# Sequence edits in a minibinder designed against a deazaflavin-dependent oxidoreductase

Target, a bacterial deazaflavin-dependent oxidoreductase of the nitroreductase family (possibly one domain of it): MTAKGAKSGEAITTPLVCGREGEDCIVVGSKGGAPTHPTWLGNIKANPEVEVEVPTDGGTEKFKARAHVVDDRAERDRLYAEMTKIWPPFADYQKRTDRLIPVVRLERHQ

Starting minibinder, 78 residues: QRWWAISEPFVDGDKVTLDVGILRAATGRIEAVKRVTVDKKKAKTVTVELRAGGLTFAVKLDVENPAPLERPVRPVNQ

The target site took in loop residues Pro15 to Val17 and Ser30 to Ala34, a turn with its flanking strands from Pro55 to Thr60, and a mostly helical stretch from Ile86 to Arg96. All structures and effects on binding described here came from computer prediction, and none was measured in a laboratory.

Each mutant was compared with the parent sequence, meaning the best design up to that point. Edits always refer to the binder. The starting sequence could not be placed reliably on the target.

## The binder's N-terminus, strands and loops

Q1E with G21W was predicted to be damaging. The edits put an acid at the binder's N-terminus and a bulky indole in its second strand. Neither parent nor mutant had a dependable placement, so contacts could not explain the decline.

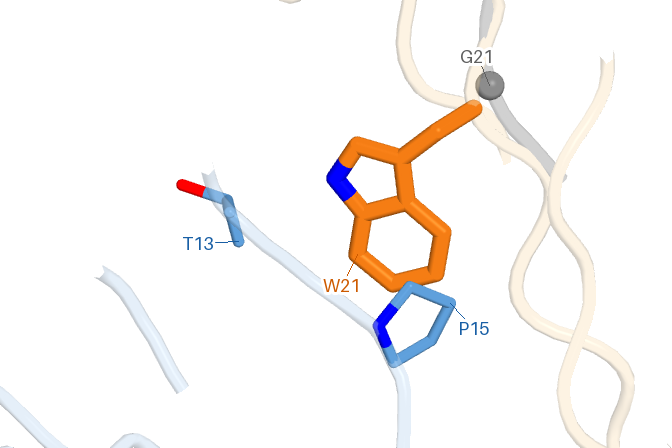
Overlay at G21W near target Thr13 and Pro15, with the old side chain in gray, the new one in orange and target residues in blue. In every panel, a dashed line is a polar contact in that particular model; some don't hold up in repeat predictions, and the text doesn't count them.

Computed binding also went down with Q1L and A26Y. These added a hydrophobic side chain at the terminus and an aromatic ring in the loop after the second strand, but the binding mode remained undefined.

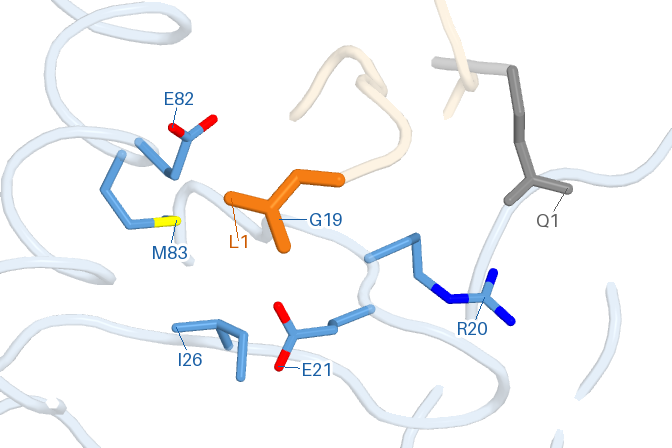
Overlay at Q1L, with target residues including Arg20, Glu21, Ile26 and Met83.

The pair V20L and G21M lowered computed binding. Two neighboring residues of the second strand gained nonpolar bulk, without giving the binder a settled position.

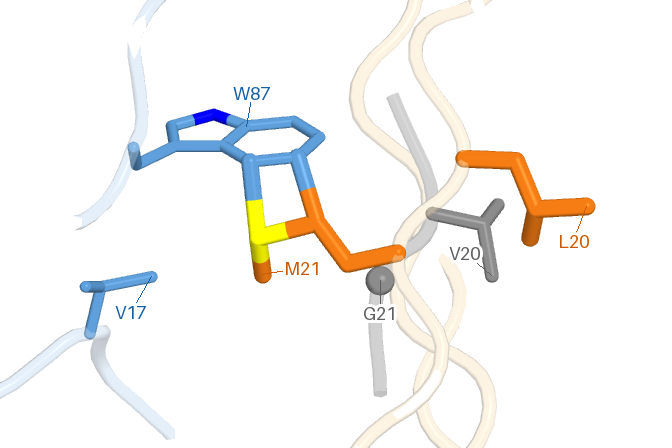
V20L and G21M beside target Val17 and Trp87.

Combining S7D with A26F was predicted to be damaging. The first strand acquired a negative charge and position 26 again became aromatic. No trustworthy contacts emerged to implicate either edit.

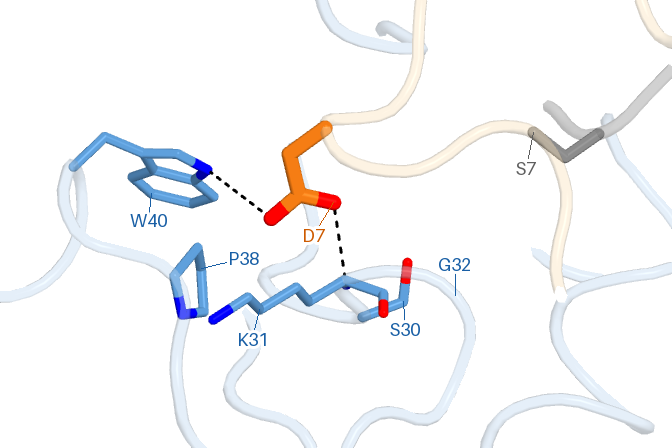
Overlay at S7D, with target Ser30, Lys31, Gly32 and Trp40.

With F10Y and D19E, computed binding went down. Both edits were conservative, adding a hydroxyl to a ring in the first strand and a methylene to an acid in the second. The placement was again too uncertain to show why.

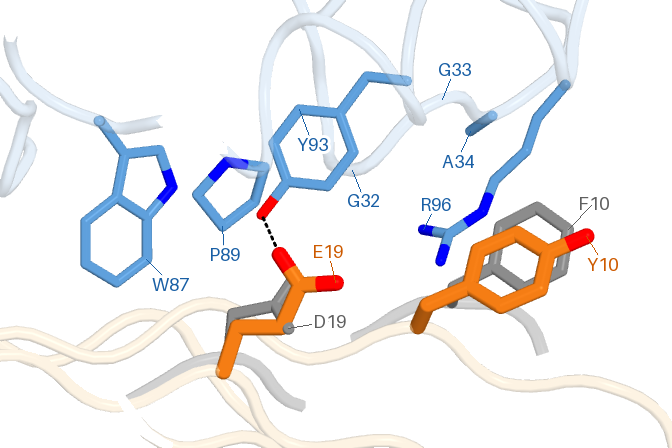
F10Y and D19E among target Gly32, Ala34, Trp87, Tyr93 and Arg96.

A26K with R71K was predicted to be tolerated, with essentially no change. One edit added a positive charge to the loop, and the other exchanged basic residues in the sixth strand. The binding mode stayed unresolved, and the starting sequence remained the parent.

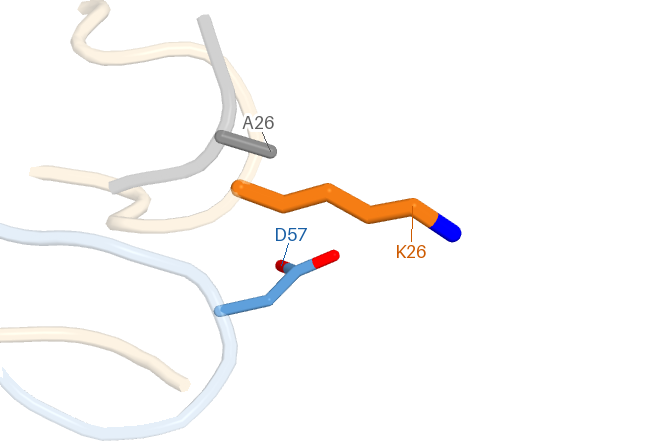
A26K next to target Asp57.

A5K and A25S left computed binding about level. This mutant did have identifiable contacts: binder Lys5 hydrogen-bonded to the backbone of target Leu16 and lay against Trp87, while binder Ser25 hydrogen-bonded to the backbone of target Thr56. These brought no predicted advantage, and neither edit was kept.

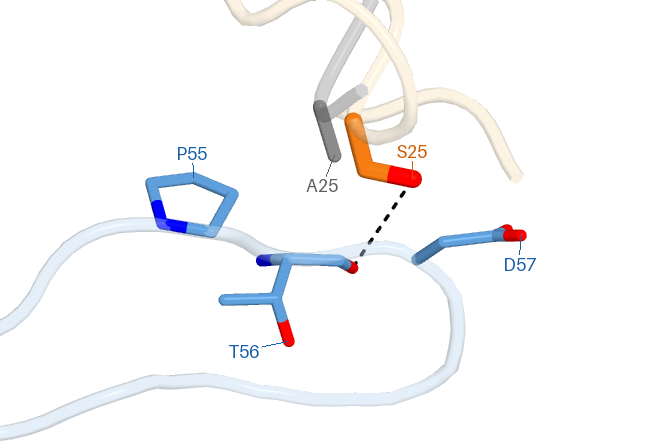
A25S beside target Pro55, Thr56 and Asp57.

## The surface around target Pro15 and Asp57

S7R with P68M sent computed binding up sharply. The binder now had a defined position, in which its loop residue Met68 rested against target Pro15 and Arg7 made no persistent target contact. A flexible, nonpolar methionine plausibly suited the exposed proline ring, and removing the binder's own proline may have freed the loop. An indirect contribution from Arg7 could not be excluded. Both edits entered the parent sequence.

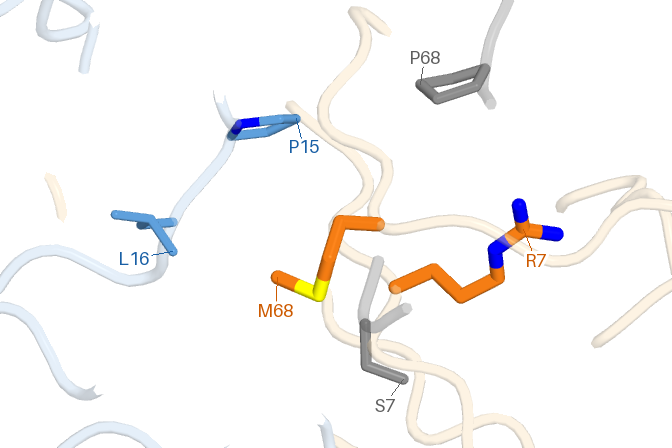
Overlay at S7R and P68M, with target Pro15 and Leu16.

V20E together with A26K was predicted to be highly damaging. In the parent, binder Val20 had grazed target Trp87 and Ala26 had sat against target Asp57, whereas the mutant could no longer be placed reliably. Lysine might have been expected to complement the aspartate, but it may have been too large, or glutamate may have disrupted a strand position suited to valine. The earlier tolerance of A26K was a weak guide, since that parent had no defined interface to lose.

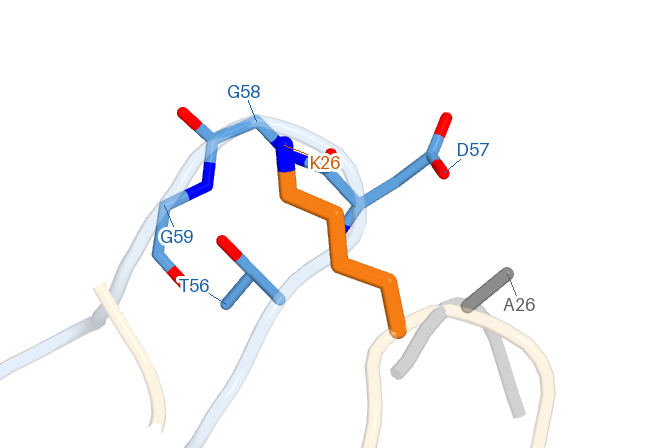
Overlay at A26K, with the target turn from Thr56 to Gly59.

Computed binding went up with T45S and E70M. Position 45, in the fourth strand, made no lasting target contact as either residue. Position 70, in the sixth, only brushed target Pro15, Leu16 and Pro55 both before and after. Replacing a charge with methionine beside these nonpolar residues may have reduced the cost of excluding water, although the contacts did not show a cause and the edits were not separated. Both were carried forward.

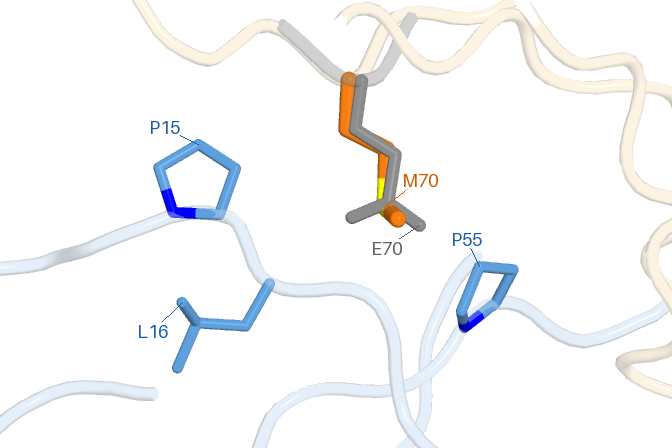
E70M near target Pro15, Leu16 and Pro55.

The single edit L69E was predicted to be advantageous. This sixth-strand position had only marginal contact with target Pro15 as either leucine or glutamate, and the gains appeared elsewhere. Binder Ile6 now lay against target Leu16 and Val17, and binder Glu8 formed a hydrogen bond to the backbone of target Lys31. The effect therefore seemed indirect, perhaps because a polar residue at a largely exposed position helped the first strand settle. Glu69 joined the parent sequence.

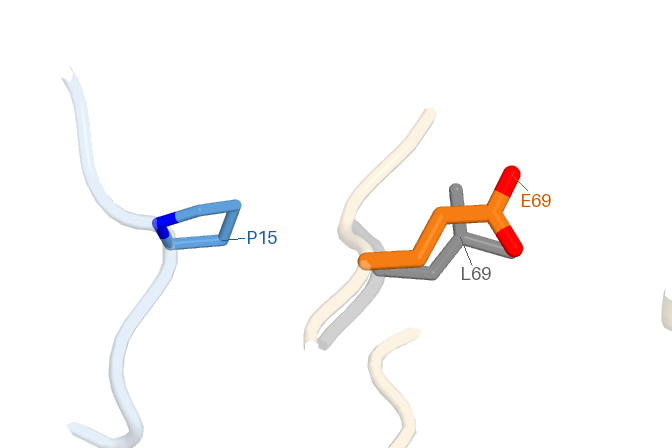
L69E near target Pro15.

## The helical edge at target Asp92

G21S with R35A drove computed binding far down. Binder Gly21 had lightly touched target Trp87, and Arg35, in the third strand, had formed a salt bridge with target Asp92 despite lying near the like charge of Arg96. The mutant had no dependable binding mode. Alanine could not supply that salt bridge, which was a plausible cause, but serine may also have crowded the space left by glycine.

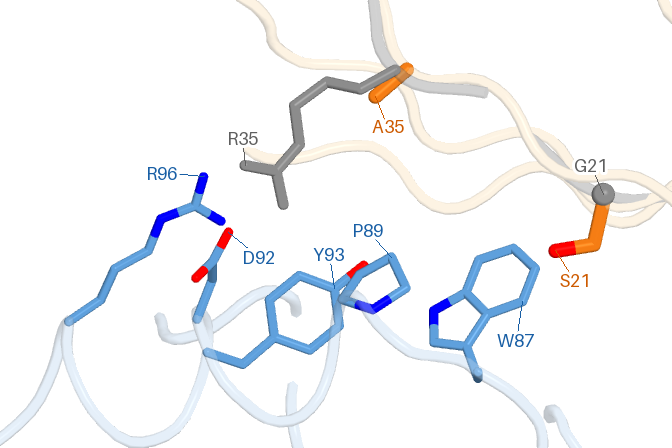
Overlay at G21S and R35A, with target Trp87, Pro89, Asp92, Tyr93 and Arg96.

## The first strand and its neighbors along the site

On its own, W4L was predicted to be severely damaging. Binder Trp4, in the first strand, had covered target Pro55 and Thr60, whereas leucine held no consistent contact. The binder shifted, bringing its Trp3 onto those same residues and its Arg7 against target Trp87. Meanwhile binder Arg2 lost its backbone hydrogen bond to target Asp57 and its contact with Gly58, and binder Ile6 left target Leu16. The arrival of another tryptophan suggested that this patch favored a broad, flat ring, and that Trp4 held the strand in register.

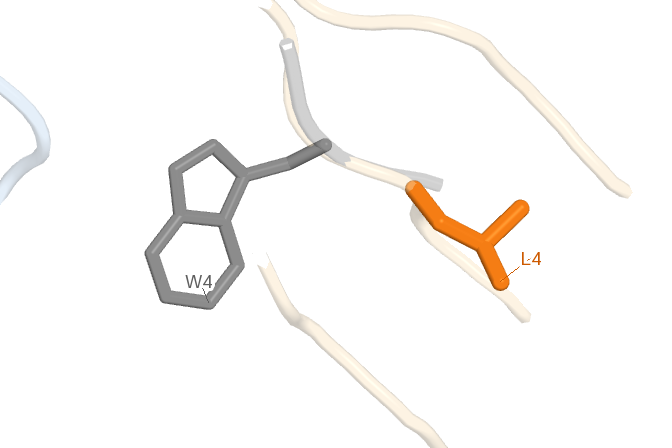
Overlay at W4L, with no target residue close enough to be drawn.

Computed binding fell steeply with P9F. Binder Pro9, also in the first strand, had only skimmed target Lys31 and Gly32, yet the mutant lost its defined placement. So light a contact hardly explained the result. Proline may instead have shaped the backbone between binder Glu8 and Phe10, or the phenyl ring may have been too bulky to accommodate.

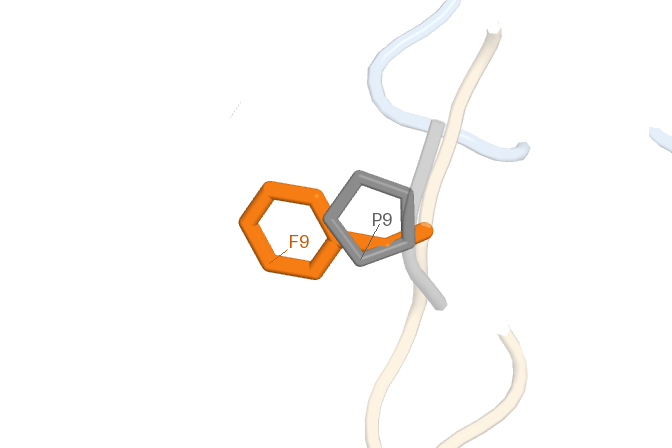
Overlay at P9F, with no target residue within drawing range.

W4Y and M68F were together predicted to be strongly damaging. Binder Tyr4 kept the contact with target Pro55 but not with Thr60. Binder Phe68 retained methionine's contacts with target Pro15 and Leu16 and reached Val17, and binder Ile30 gained target Ile86. Against these additions, binder Arg2 lost target Gly58, Ile6 lost Leu16, and Glu8 lost its hydrogen bond to Ser30. The smaller ring at position 4, the stiffer side chain at 68, or both may have unseated the first strand. Additional hydrophobic contact did not compensate.

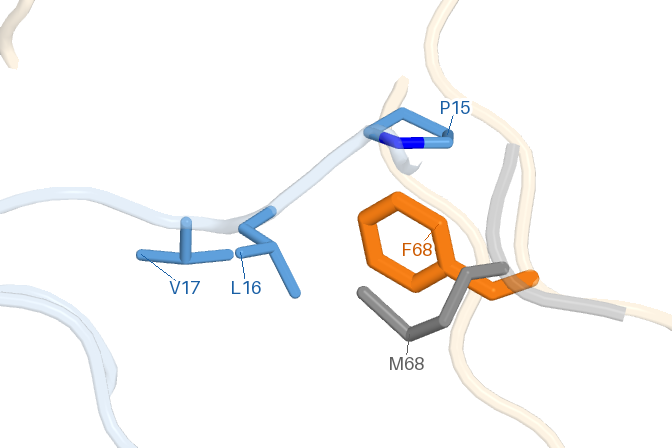
M68F with target Pro15, Leu16 and Val17.

F10L with M70Q produced a large drop in computed binding. Binder Phe10 had spread across target Gly32, Gly33, Ala34 and Arg96, and leucine missed Gly33. At binder position 70, glutamine kept target Pro15 and added a hydrogen bond to the Leu16 backbone, but gave up methionine's contact with Pro55. Binder Ile6 also came away from target Leu16 and Val17. A flat ring probably fitted the glycine-rich loop better, and a nonpolar chain probably suited the two prolines, although the share of each edit was unknown.

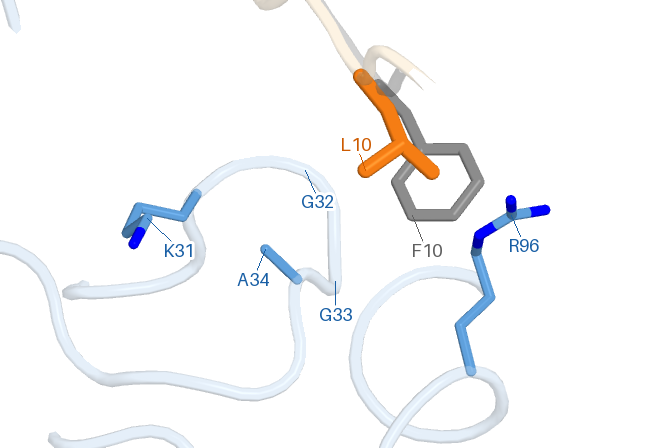
F10L with the target loop from Lys31 to Ala34 and target Arg96.

For A25S with R35Y, the prediction was heavily damaging. Binder Ala25 had nestled against target Pro55 and Arg35 had paired with target Asp92, but the mutant's position became uncertain. As with alanine earlier, tyrosine at position 35 removed the positive charge, which fitted a role for the salt bridge. Neither mutant isolated that edit, however, and the serine hydroxyl may have been unfavorable beside the proline.

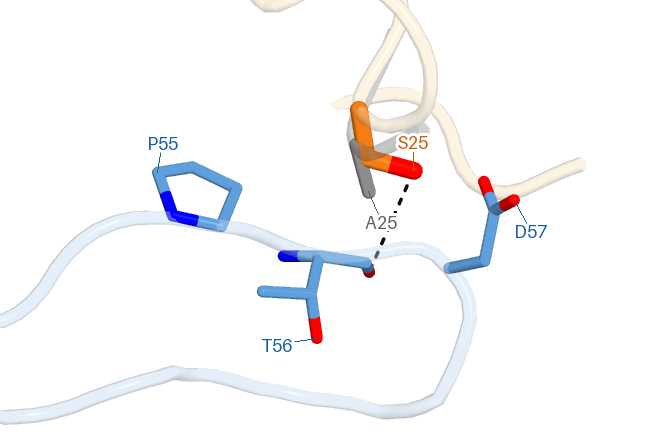
A25S with target Pro55, Thr56 and Asp57.

Computed binding went down markedly with Q1L and E8D. Binder Gln1 had made no stable contact, and leucine merely grazed target Asp57. Binder Glu8 had hydrogen-bonded to target Ser30 and the backbones of Lys31 and Gly32, while lying against Gly32 and Tyr93. Aspartate engaged only Tyr93, through packing and a hydrogen bond. Binder Arg2 also lost target Asp57 and Gly58, and Ile6 lost Leu16. The shorter acid apparently could not reach the loop, although Q1L may have contributed by disturbing its neighbor Arg2.

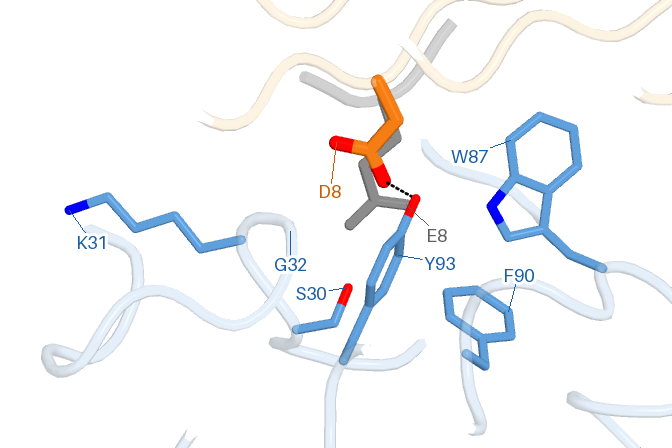
E8D among target Ser30, Lys31, Gly32, Trp87, Phe90 and Tyr93.

## The interface as a whole

The best design carried S7R, T45S, P68M, L69E and E70M. Its computed binding was far above that of the starting sequence, and its interface was predicted with confidence.

Final sequence: QRWWAIREPFVDGDKVTLDVGILRAATGRIEAVKRVTVDKKKAKSVTVELRAGGLTFAVKLDVENPAMEMRPVRPVNQ

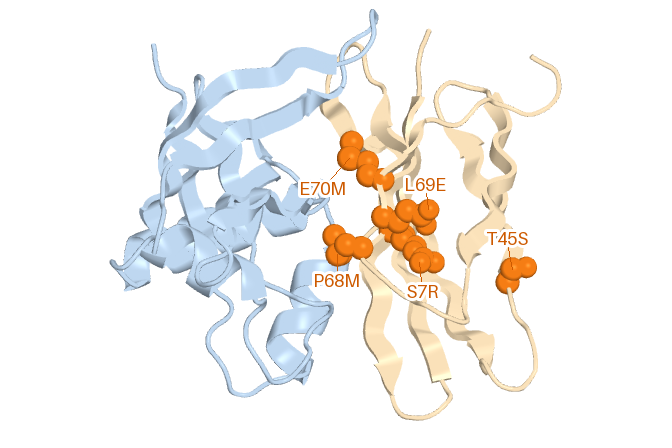
The final complex, with the target in pale blue, the binder in pale orange and side chains that differ from the start as orange spheres.

The predictions favored a binder whose first strand presented alternating side chains across the site. Arg2 hydrogen-bonded to the backbone of target Asp57, Trp4 covered Pro55 and Thr60, and Ile6 met Leu16, Val17 and Trp87. Position 8 appeared to need an acid long enough to reach target Ser30 and the adjoining backbone, and position 10 a flat ring over Gly32 to Ala34. Single edits directly supported tryptophan over leucine at position 4, proline over phenylalanine at 9, and glutamate over leucine at 69. Other preferences were inferred from paired edits or contacts alone.

Around that strand, the predictions favored flexible, nonpolar methionines at 68 and 70 beside target Pro15, small residues at 25 and 26 against Pro55 and Asp57, and a positive charge at 35 facing Asp92. Binder Leu23, Ile30 and Val33 supplied further nonpolar contact with target Pro55, Val17, Trp87 and Pro89, while binder Asp19 hydrogen-bonded to target Tyr93. The changes they argued against were shrinking the side chains at 4, 8 or 10, putting a bulky ring in place of Pro9, removing the charge at 35, and adding bulk or polarity at 20, 21 and 26. New contacts elsewhere did not improve predicted binding when the first strand lost its own.